Designing a minibinder against phosphohistidine phosphatase SixA

The target, SixA: MKVCIMRHGEAGFSASSDASRTLTDYGIEQAKQAGIWLKEQNFHFDLGLVSPYLRAQQTLTELSSQVSVAKVTTDKFLVPGGSASYIADTLTMLVTNGVNNVIVVSHLPLVGYLVNELCPHVSPPMFPTAAIACVELSLDASGKLEWFHQA

The starting minibinder, 81 residues long: MREFEIEELSREELAKLSPSERFIYQLLIDAYFYRKDGELDPKIAEAIKEALERSRVSQDEFFRKYFKGFGGSASLSEFLA

Modelled complex:
């Protein structure tokens, strides 16, 4: 199973709460360009897992305007203080259920810790906004980092 | 715990930032909201420190330019503590 782990696009400061911060115009463009690039790599996502935070929701919406995402599920464990081990367990269940391609949209530091959780010999990579790490997750739950893309 | 204030940049000001400066600015905004209750998760603080080191930007100059109202002599190291 291919798991694309993505940090949300650039976001503004002006909001009533952290969860309600929205993408900047540049953040919207980053998400669209990431989707265009993924389409050029011949991706078709069966599932998108996304943080409830508005900037992550917007990132997936703009990305999905450019690349196919068949189903979207909001997961409360994808928030900044979320659990990499919980998300890794979710992904392990998805691979055993025959899911082929998953896009995960989340935040620092969780995206880096999730790469390390799936690939224990890979130090948590630093994610610029809209950066994507692709992990091949095998049936035995072993992960291999295949590539890292930044805008 | 010190209260921290940040200055929101206009669209024009954001457009003038280098890619490294925009990256640091975004990290500092995230950290500002993450320490809402007065403490920053050590793993988040470590990730921000590492990013600032990689950027090779003068952290104190950048911080003073865009983060005002530290209630006196507060520093970036105090913000990340």
């Amino acid at each position: 199973m291919k798991v694309c782990i993505m940090r949300h696009g650039e976001a503004g400061f002006s909001a009533s709460s952290d969860a309600s911060r929205t993408l900047t115009d540049y953040g919207i463009e980053q998400a669209k360009q990431a989707g265009i690039w993924l389409k050029e790599q011949n991706f078709h996502f069966d599932l998108g897992l996304v943080s409830p935070y508005l900037r992550a929701q917007q990132t997936l919406t703009e990305l999905s305007s450019q690349v196919s995402v068949a189903k979207v599920t909001t997961d409360k464990f994808l928030v900044p203080g979320g659990s990499a081990s919980y998300i890794a367990d979710t992904l392990t269940m998805l691979v055993t259920n025959g899911v082929n391609n998953v896009i995960v949209v989340s935040h620092l530091p969780l995206v880096g810790y999730l790469v390390n959780e799936l690939c224990p010999h890979v130090s948590p990579p630093m994610f610029p906004t809209a950066a994507i790490a692709c992990v091949e997750l095998s049936l035995d739950a072993s992960g291999k980092l295949e590539w890292f893309h930044q805008a | 715990m010190r209260e921290f204030e940040i200055e929101e940049l206009s669209r024009e000001e954001l457009a003038k930032l280098s890619p490294s400066e925009r990256f640091i600015y975004q990290l500092l905004i995230d950290a500002y909201f993450y320490r809402k209750d007065g403490e920053l998760d050590p793993k988040i603080a470590e990730a921000i420190k590492e990013a600032l080191e990689r950027s090779r930007v003068s952290q104190d100059e950048f911080f003073r330019k865009y983060f005002k109202g530290f209630g006196g002599s507060a520093s970036l190291s105090e913000f990340l503590a």

The site is made largely of target loops, which carry E10 to A15, R21, P80, L108 and the stretch around M126. Target R7 joins from a strand, and D18, D25, P109 and Y113 from helices. The binder faces them mainly with its second and third helices.

Every structure here, and every gain, loss or tie, is a computational estimate rather than a measurement. Each step mutates the binder and is compared with the working design, the best one so far.

Step 1. Binder Y32, on helix 2, packs against target F13. Does Y32L hurt binding?

Prediction: Yes, it hurts, and the variant cannot be placed reliably on the target. Leucine may be a poor substitute for a flat ring beside a phenylalanine.

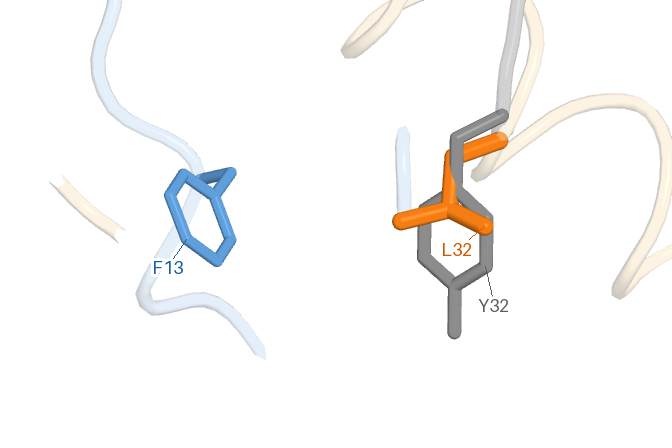
Y32L beside target F13, with the old side chain gray, the new one orange and target residues blue. In every panel, a dashed line is a polar contact in that particular model; some don't hold up in repeat predictions, and the text doesn't count them.

Step 2. Binder F33, on helix 2, touches target F13, S17, D18 and R21. What is the expected affinity change for F33W?

Prediction: A large increase. Tryptophan keeps those contacts, reaches target A15 and hydrogen bonds to the backbone of target F13. Its broader ring probably fills this loop better, and offers an NH that phenylalanine lacks. Nearby, binder Y34 gains packing on target L108, while binder K43 loses a hydrogen bond to target Y113. F33W enters the working design.

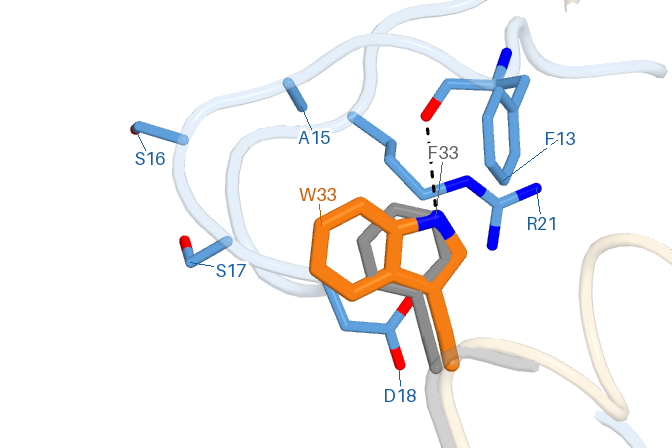
F33W with target F13, A15, S17, D18 and R21.

Step 3. Binder R11, on helix 1, forms a salt bridge with target D25. Binder R22, on helix 2, forms one with target E10 and rests on target Y26, while binder Y32 meets target F13. Say we engineer R11L, R22L and Y32M together. Gain, loss, or no real change?

Prediction: A large loss, with no dependable bound structure. Leucines cannot pair with acids, and the ring at 32 is gone too, but the blame cannot be divided.

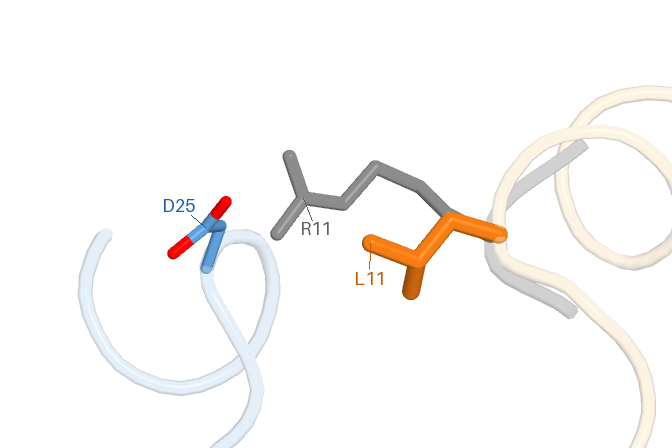
R11L near target D25, with the variant laid onto the earlier design's pose.

Step 4. Binder Q26 lies against target E10 and hydrogen bonds to the backbone of target A11. Binder L27 grazes target R7 and L108, and binder I44, on helix 3, sits on target L108 and P109. Good or bad for binding: Q26E, L27I and I44K together?

Prediction: Very bad, and the binding position becomes uncertain. An acid beside target E10 and a charge on a hydrophobic patch are both plausible causes.

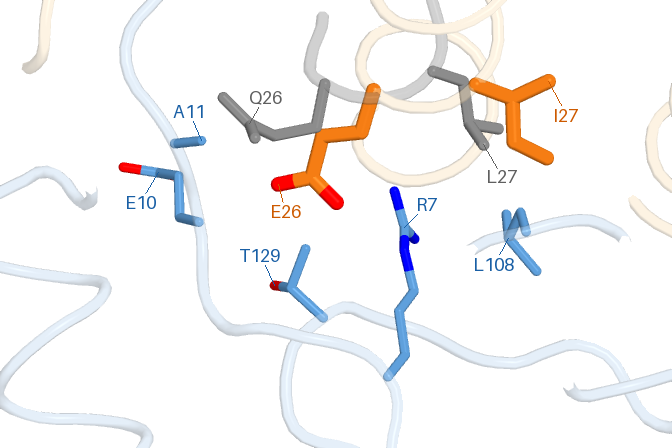
Q26E and L27I with target R7, E10, A11, L108 and T129.

Step 5. Binder Y32 still rests on target F13. Would Y32K make a stronger or a weaker candidate?

Prediction: Weaker, it seems. Lysine reaches target F13, but binder W33 stops packing on that residue and binder E8 loses a hydrogen bond to its backbone. Taken with Y32L, this suggests that the tyrosine ring helps organize the contacts around target F13.

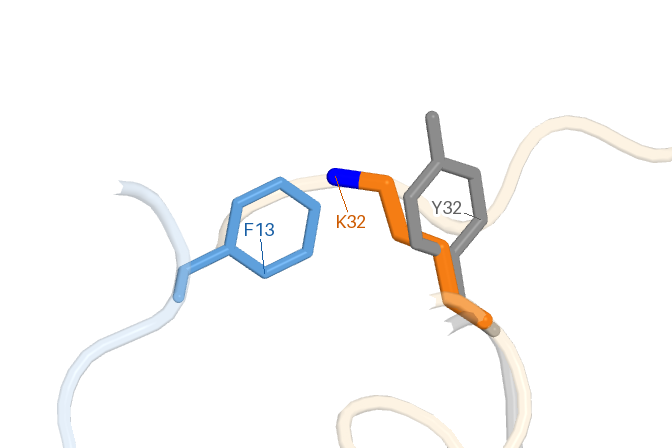
Y32K beside target F13.

Step 6. On helix 2, binder F23 covers target M126 and P128, binder Q26 meets target E10 and A11, and binder D30 forms salt bridges with target R7 and R21. Does combining F23K, Q26V and D30E hurt binding?

Prediction: Yes, badly. Binder K23 finds no lasting partner, and V26 cannot make the hydrogen bond to target A11. Binder E30 keeps target R7 and hydrogen bonds to target H8, but lets go of R21. Any of these losses could contribute.

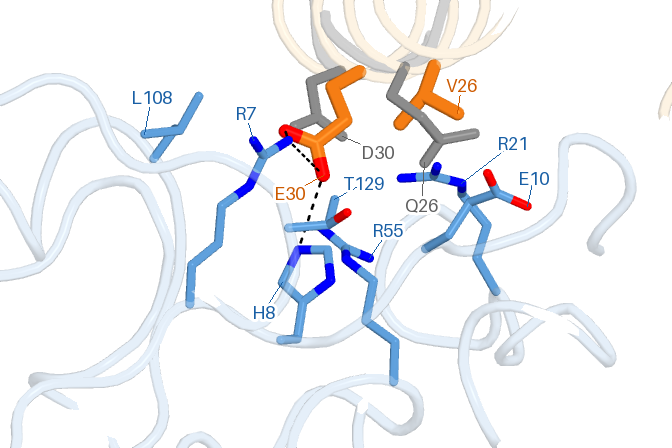
D30E and Q26V with target R7, H8, E10 and R21.

Step 7. Binder D30 pairs with the target arginines R7 and R21. What is the expected affinity change for D30G?

Prediction: A large decrease, with no trustworthy placement on the target. Glycine removes the carboxylate and may loosen the helix. The aspartate is likely a central anchor in this positively charged spot.

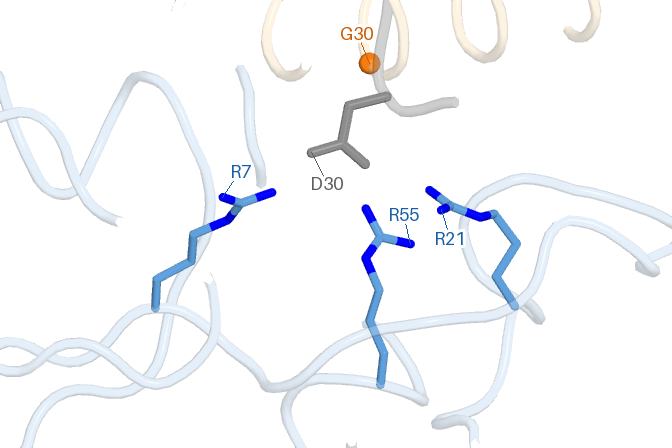
D30G with target R7, R21 and R55.

Step 8. Binder I44 leans on target L108 and P109. Say we engineer I44M. Gain, loss, or no real change?

Prediction: No real change. Methionine touches the same residues, so this patch appears to accept more than one hydrophobic shape. The working design keeps I44.

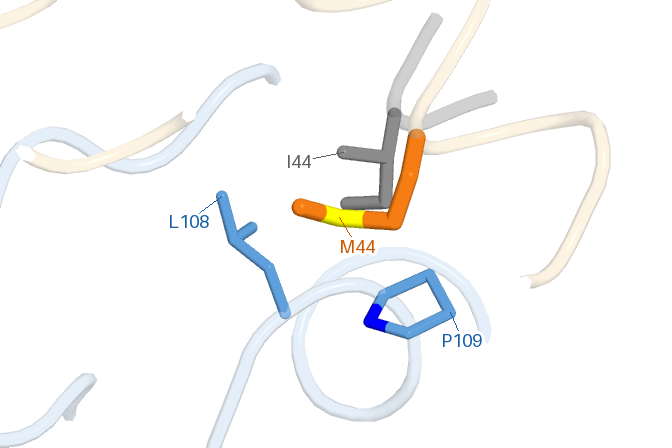
I44M against target L108 and P109.

Step 9. Binder Y34, on helix 2, packs on target P80 and L108 and hydrogen bonds to the L108 backbone. Binder Q59 on helix 4 and S75 in a loop have no persistent target contacts. Good or bad for binding: Y34W, Q59D and S75T together?

Prediction: Bad. Binder W34 touches target P80 and G81 but loses both links to L108, while the other two new residues stay out of contact. That makes position 34 the main suspect, though this step does not isolate it.

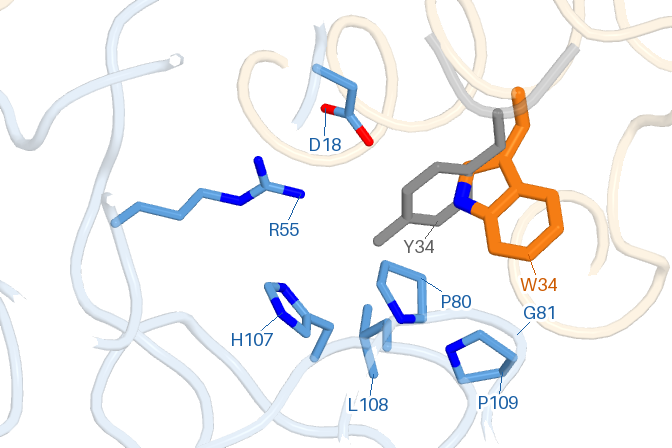
Y34W with target P80, G81, L108 and P109.

Step 10. Binder Y25, on helix 2, only brushes target F13. Would Y25F make a stronger or a weaker candidate?

Prediction: Weaker, it seems. Even that light touch fades, as do binder E8's hydrogen bond to the target F13 backbone and binder R22's packing on target E10. Both also vanish with the neutral I44M, so the contacts do not explain this result well.

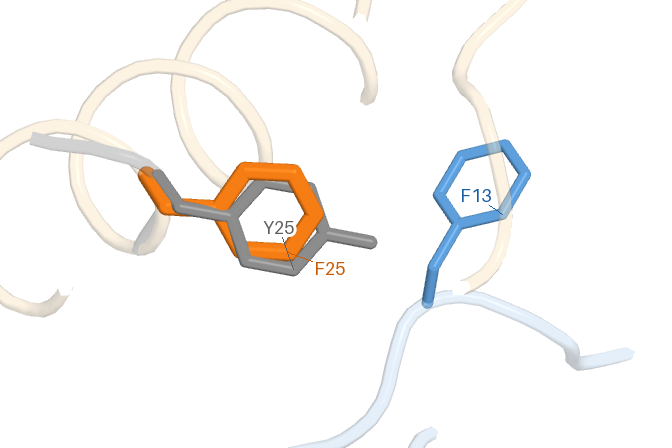
Y25F near target F13.

Step 11. Binder Q26 packs on target E10 and hydrogen bonds to the target A11 backbone. Does Q26M hurt binding?

Prediction: Yes, it hurts. Methionine still meets target E10, but the hydrogen bond is gone, and binder R22 no longer packs on target E10 or Y26. Glutamine's amide probably matters here, since similar length alone does not suffice.

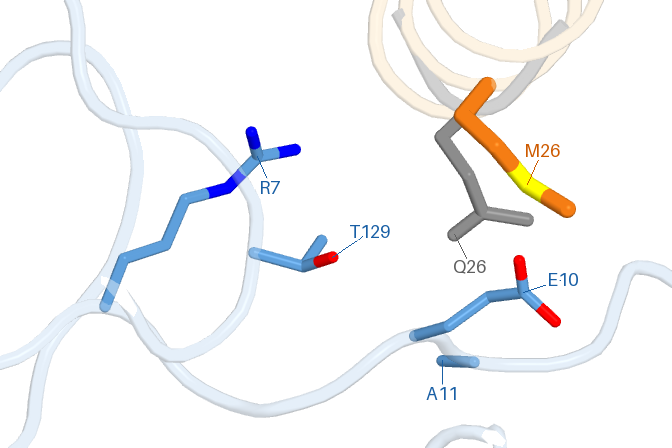
Q26M with target R7, E10, A11 and T129.

Step 12. Binder F23 lies on target M126 and P128. On helix 3, binder K43 touches target P124 and binder I44 touches target L108 and P109. What is the expected affinity change for F23E, K43I and I44L together?

Prediction: None to speak of. Binder E23 keeps only target M126, I43 adds target P109 and Y113, and L44 preserves the old contacts. Gains and losses may cancel, or each may be small. None is carried forward.

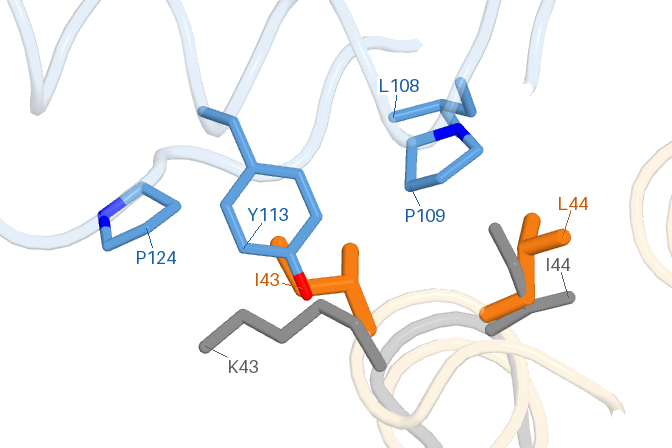
K43I and I44L with target L108, P109, Y113 and P124.

Step 13. Binder F23 packs on target M126 and P128, binder L27 skims target R7 and L108, and binder D30 bridges target R7 and R21. Say we engineer F23K, L27K and D30S. Gain, loss, or no real change?

Prediction: A large loss, leaving no convincing bound arrangement. Removing the aspartate could be enough, judging by D30G, and a lysine near target R7 may add repulsion.

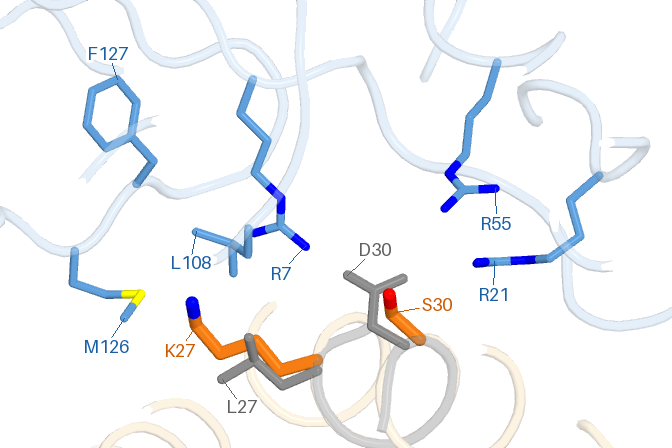
D30S and L27K near target R7, R21, L108 and M126, with the variant laid onto the earlier design's pose.

Step 14. Binder F23 makes nonpolar contacts with target M126 and P128. Good or bad for binding: F23Q?

Prediction: Good. Glutamine stays on target P128 and hydrogen bonds to both the backbone and side chain of target T129, while binder L27 now packs on target M126. The amide seems to satisfy polar groups that a phenyl ring cannot, outweighing some lost packing elsewhere. F23Q joins F33W in the working design.

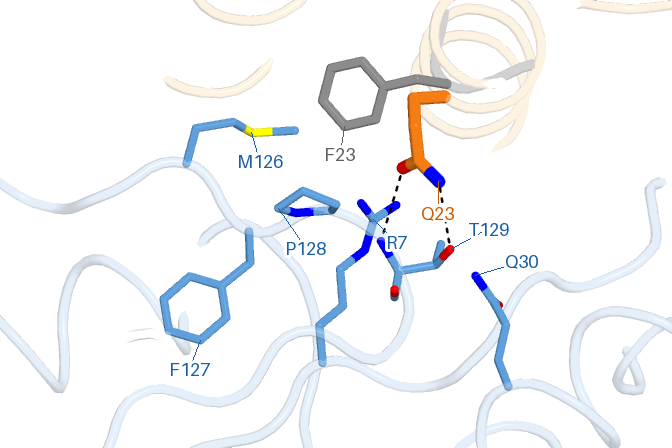
F23Q with target M126, P128 and T129.

Step 15. Binder Y34 now touches target P80 and hydrogen bonds to the target L108 backbone. Would Y34W alone make a stronger or a weaker candidate?

Prediction: Weaker, it seems. Tryptophan packs on target P80 and P109 but misses the hydrogen bond, as in step 9. Tyrosine's hydroxyl is probably worth more here than a larger ring.

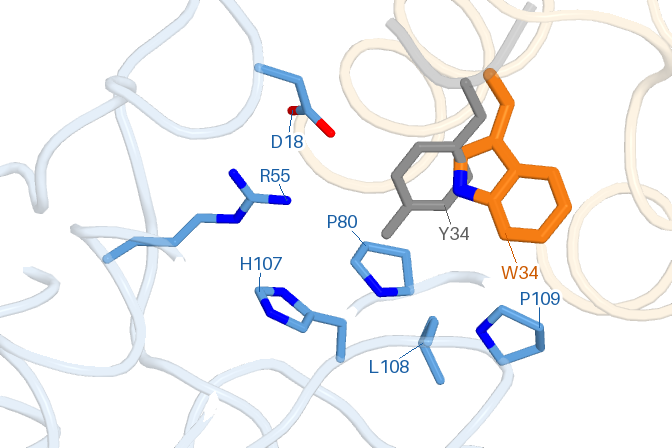
Y34W with target P80, H107, L108 and P109.

Step 16. Binder I6, in the opening loop, packs against target F13. Does I6L hurt binding?

Prediction: No, binding is essentially unchanged. Leucine makes the same contact, suggesting that either branching pattern will do. The working design stays as it is.

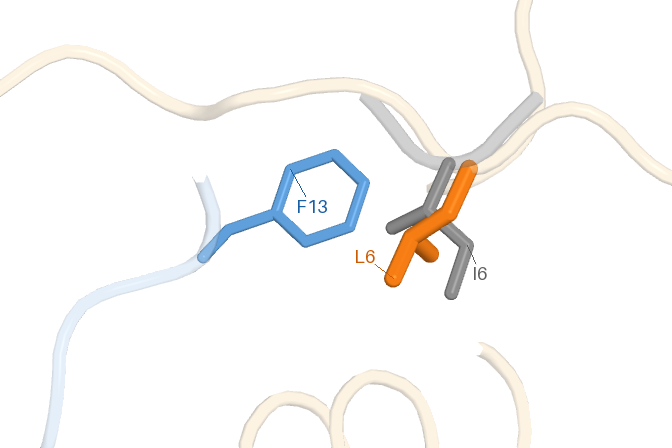
I6L beside target F13.

Step 17. Binder E8, in the same loop, packs on target F13 and hydrogen bonds to the backbone and side chain of target S14. What is the expected affinity change for E8K?

Prediction: A decrease. Lysine keeps target F13 and the S14 side chain but loses the backbone bond. A likely reason is that its amine, unlike a carboxylate, cannot accept a hydrogen bond from a backbone NH.

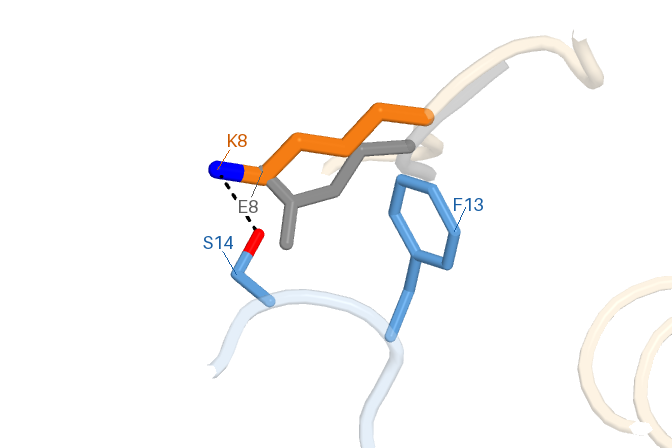
E8K with target F13 and S14.

Step 18. Binder E8 retains its contacts with target F13 and S14. Say we engineer E8Y. Gain, loss, or no real change?

Prediction: A loss. Tyrosine packs against both residues but hydrogen bonds to neither. Added ring surface apparently does not make up for the glutamate's polar contacts.

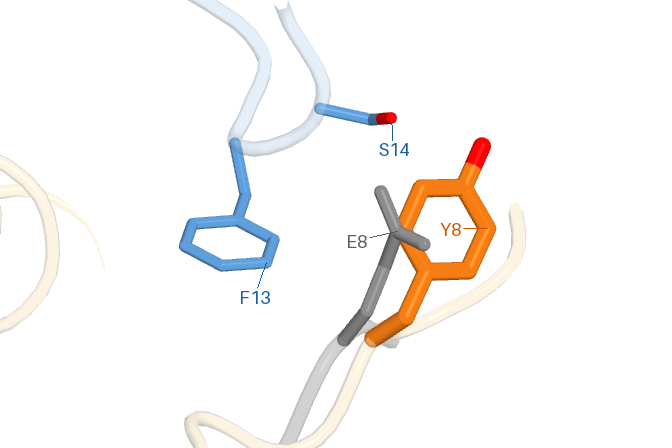
E8Y with target F13 and S14.

Step 19. Binder I6 touches target F13, its loop neighbor E7 has no stable target contact, and binder R11 pairs with target D25. Good or bad for binding: I6L, E7K and R11K together?

Prediction: Good. Binder L6 stays on target F13, K7 just grazes it, and K11 keeps the salt bridge. An unfavorable approach of binder D37 to target D18 disappears, but it also did with E8K, so the contacts leave the gain largely unexplained. I6L was neutral alone, which points to the lysines or the combination. All three are carried forward.

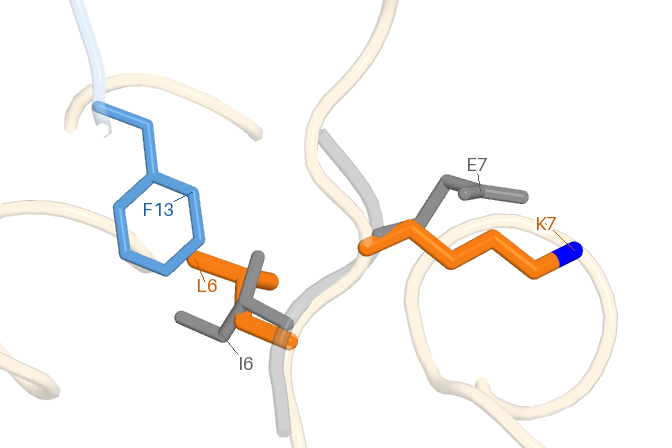
I6L and E7K beside target F13.

The best design overall carries I6L, E7K, R11K, F23Q and F33W. It is predicted to bind far better than the start, with a confidently modelled interface.

Its sequence: MREFELKELSKEELAKLSPSERQIYQLLIDAYWYRKDGELDPKIAEAIKEALERSRVSQDEFFRKYFKGFGGSASLSEFLA

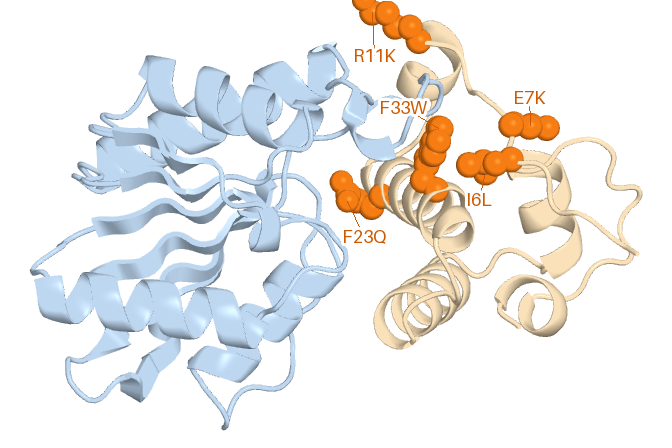
The whole final complex, with the target pale blue, the binder pale orange and side chains that differ from the start as orange spheres.

What does this target want from a binder? The predictions favor an interface built on helix 2, with aspartate at binder position 30 between target R7 and R21, tryptophan at 33 in the loop following target F13, and tyrosine at 32 against F13 itself. They also favor side chains that hydrogen bond to the target's loops: binder Q23 to target T129, Q26 to target A11, Y34 to target L108 and E8 to target S14. Binder Y25 is worth keeping, for reasons that remain unclear.

The edges look more tolerant. Binder position 6 accepts isoleucine or leucine against target F13, and position 44 accepts several hydrophobic side chains against target L108 and P109. The favored designs keep positive charges at binder 11 and 22, opposite target D25 and E10, although neither is tested alone.

The predictions argue against removing the acid at binder 30, replacing the ring at 32 with an aliphatic chain, or giving up the hydrogen bonds at 8, 26 and 34 for more nonpolar surface.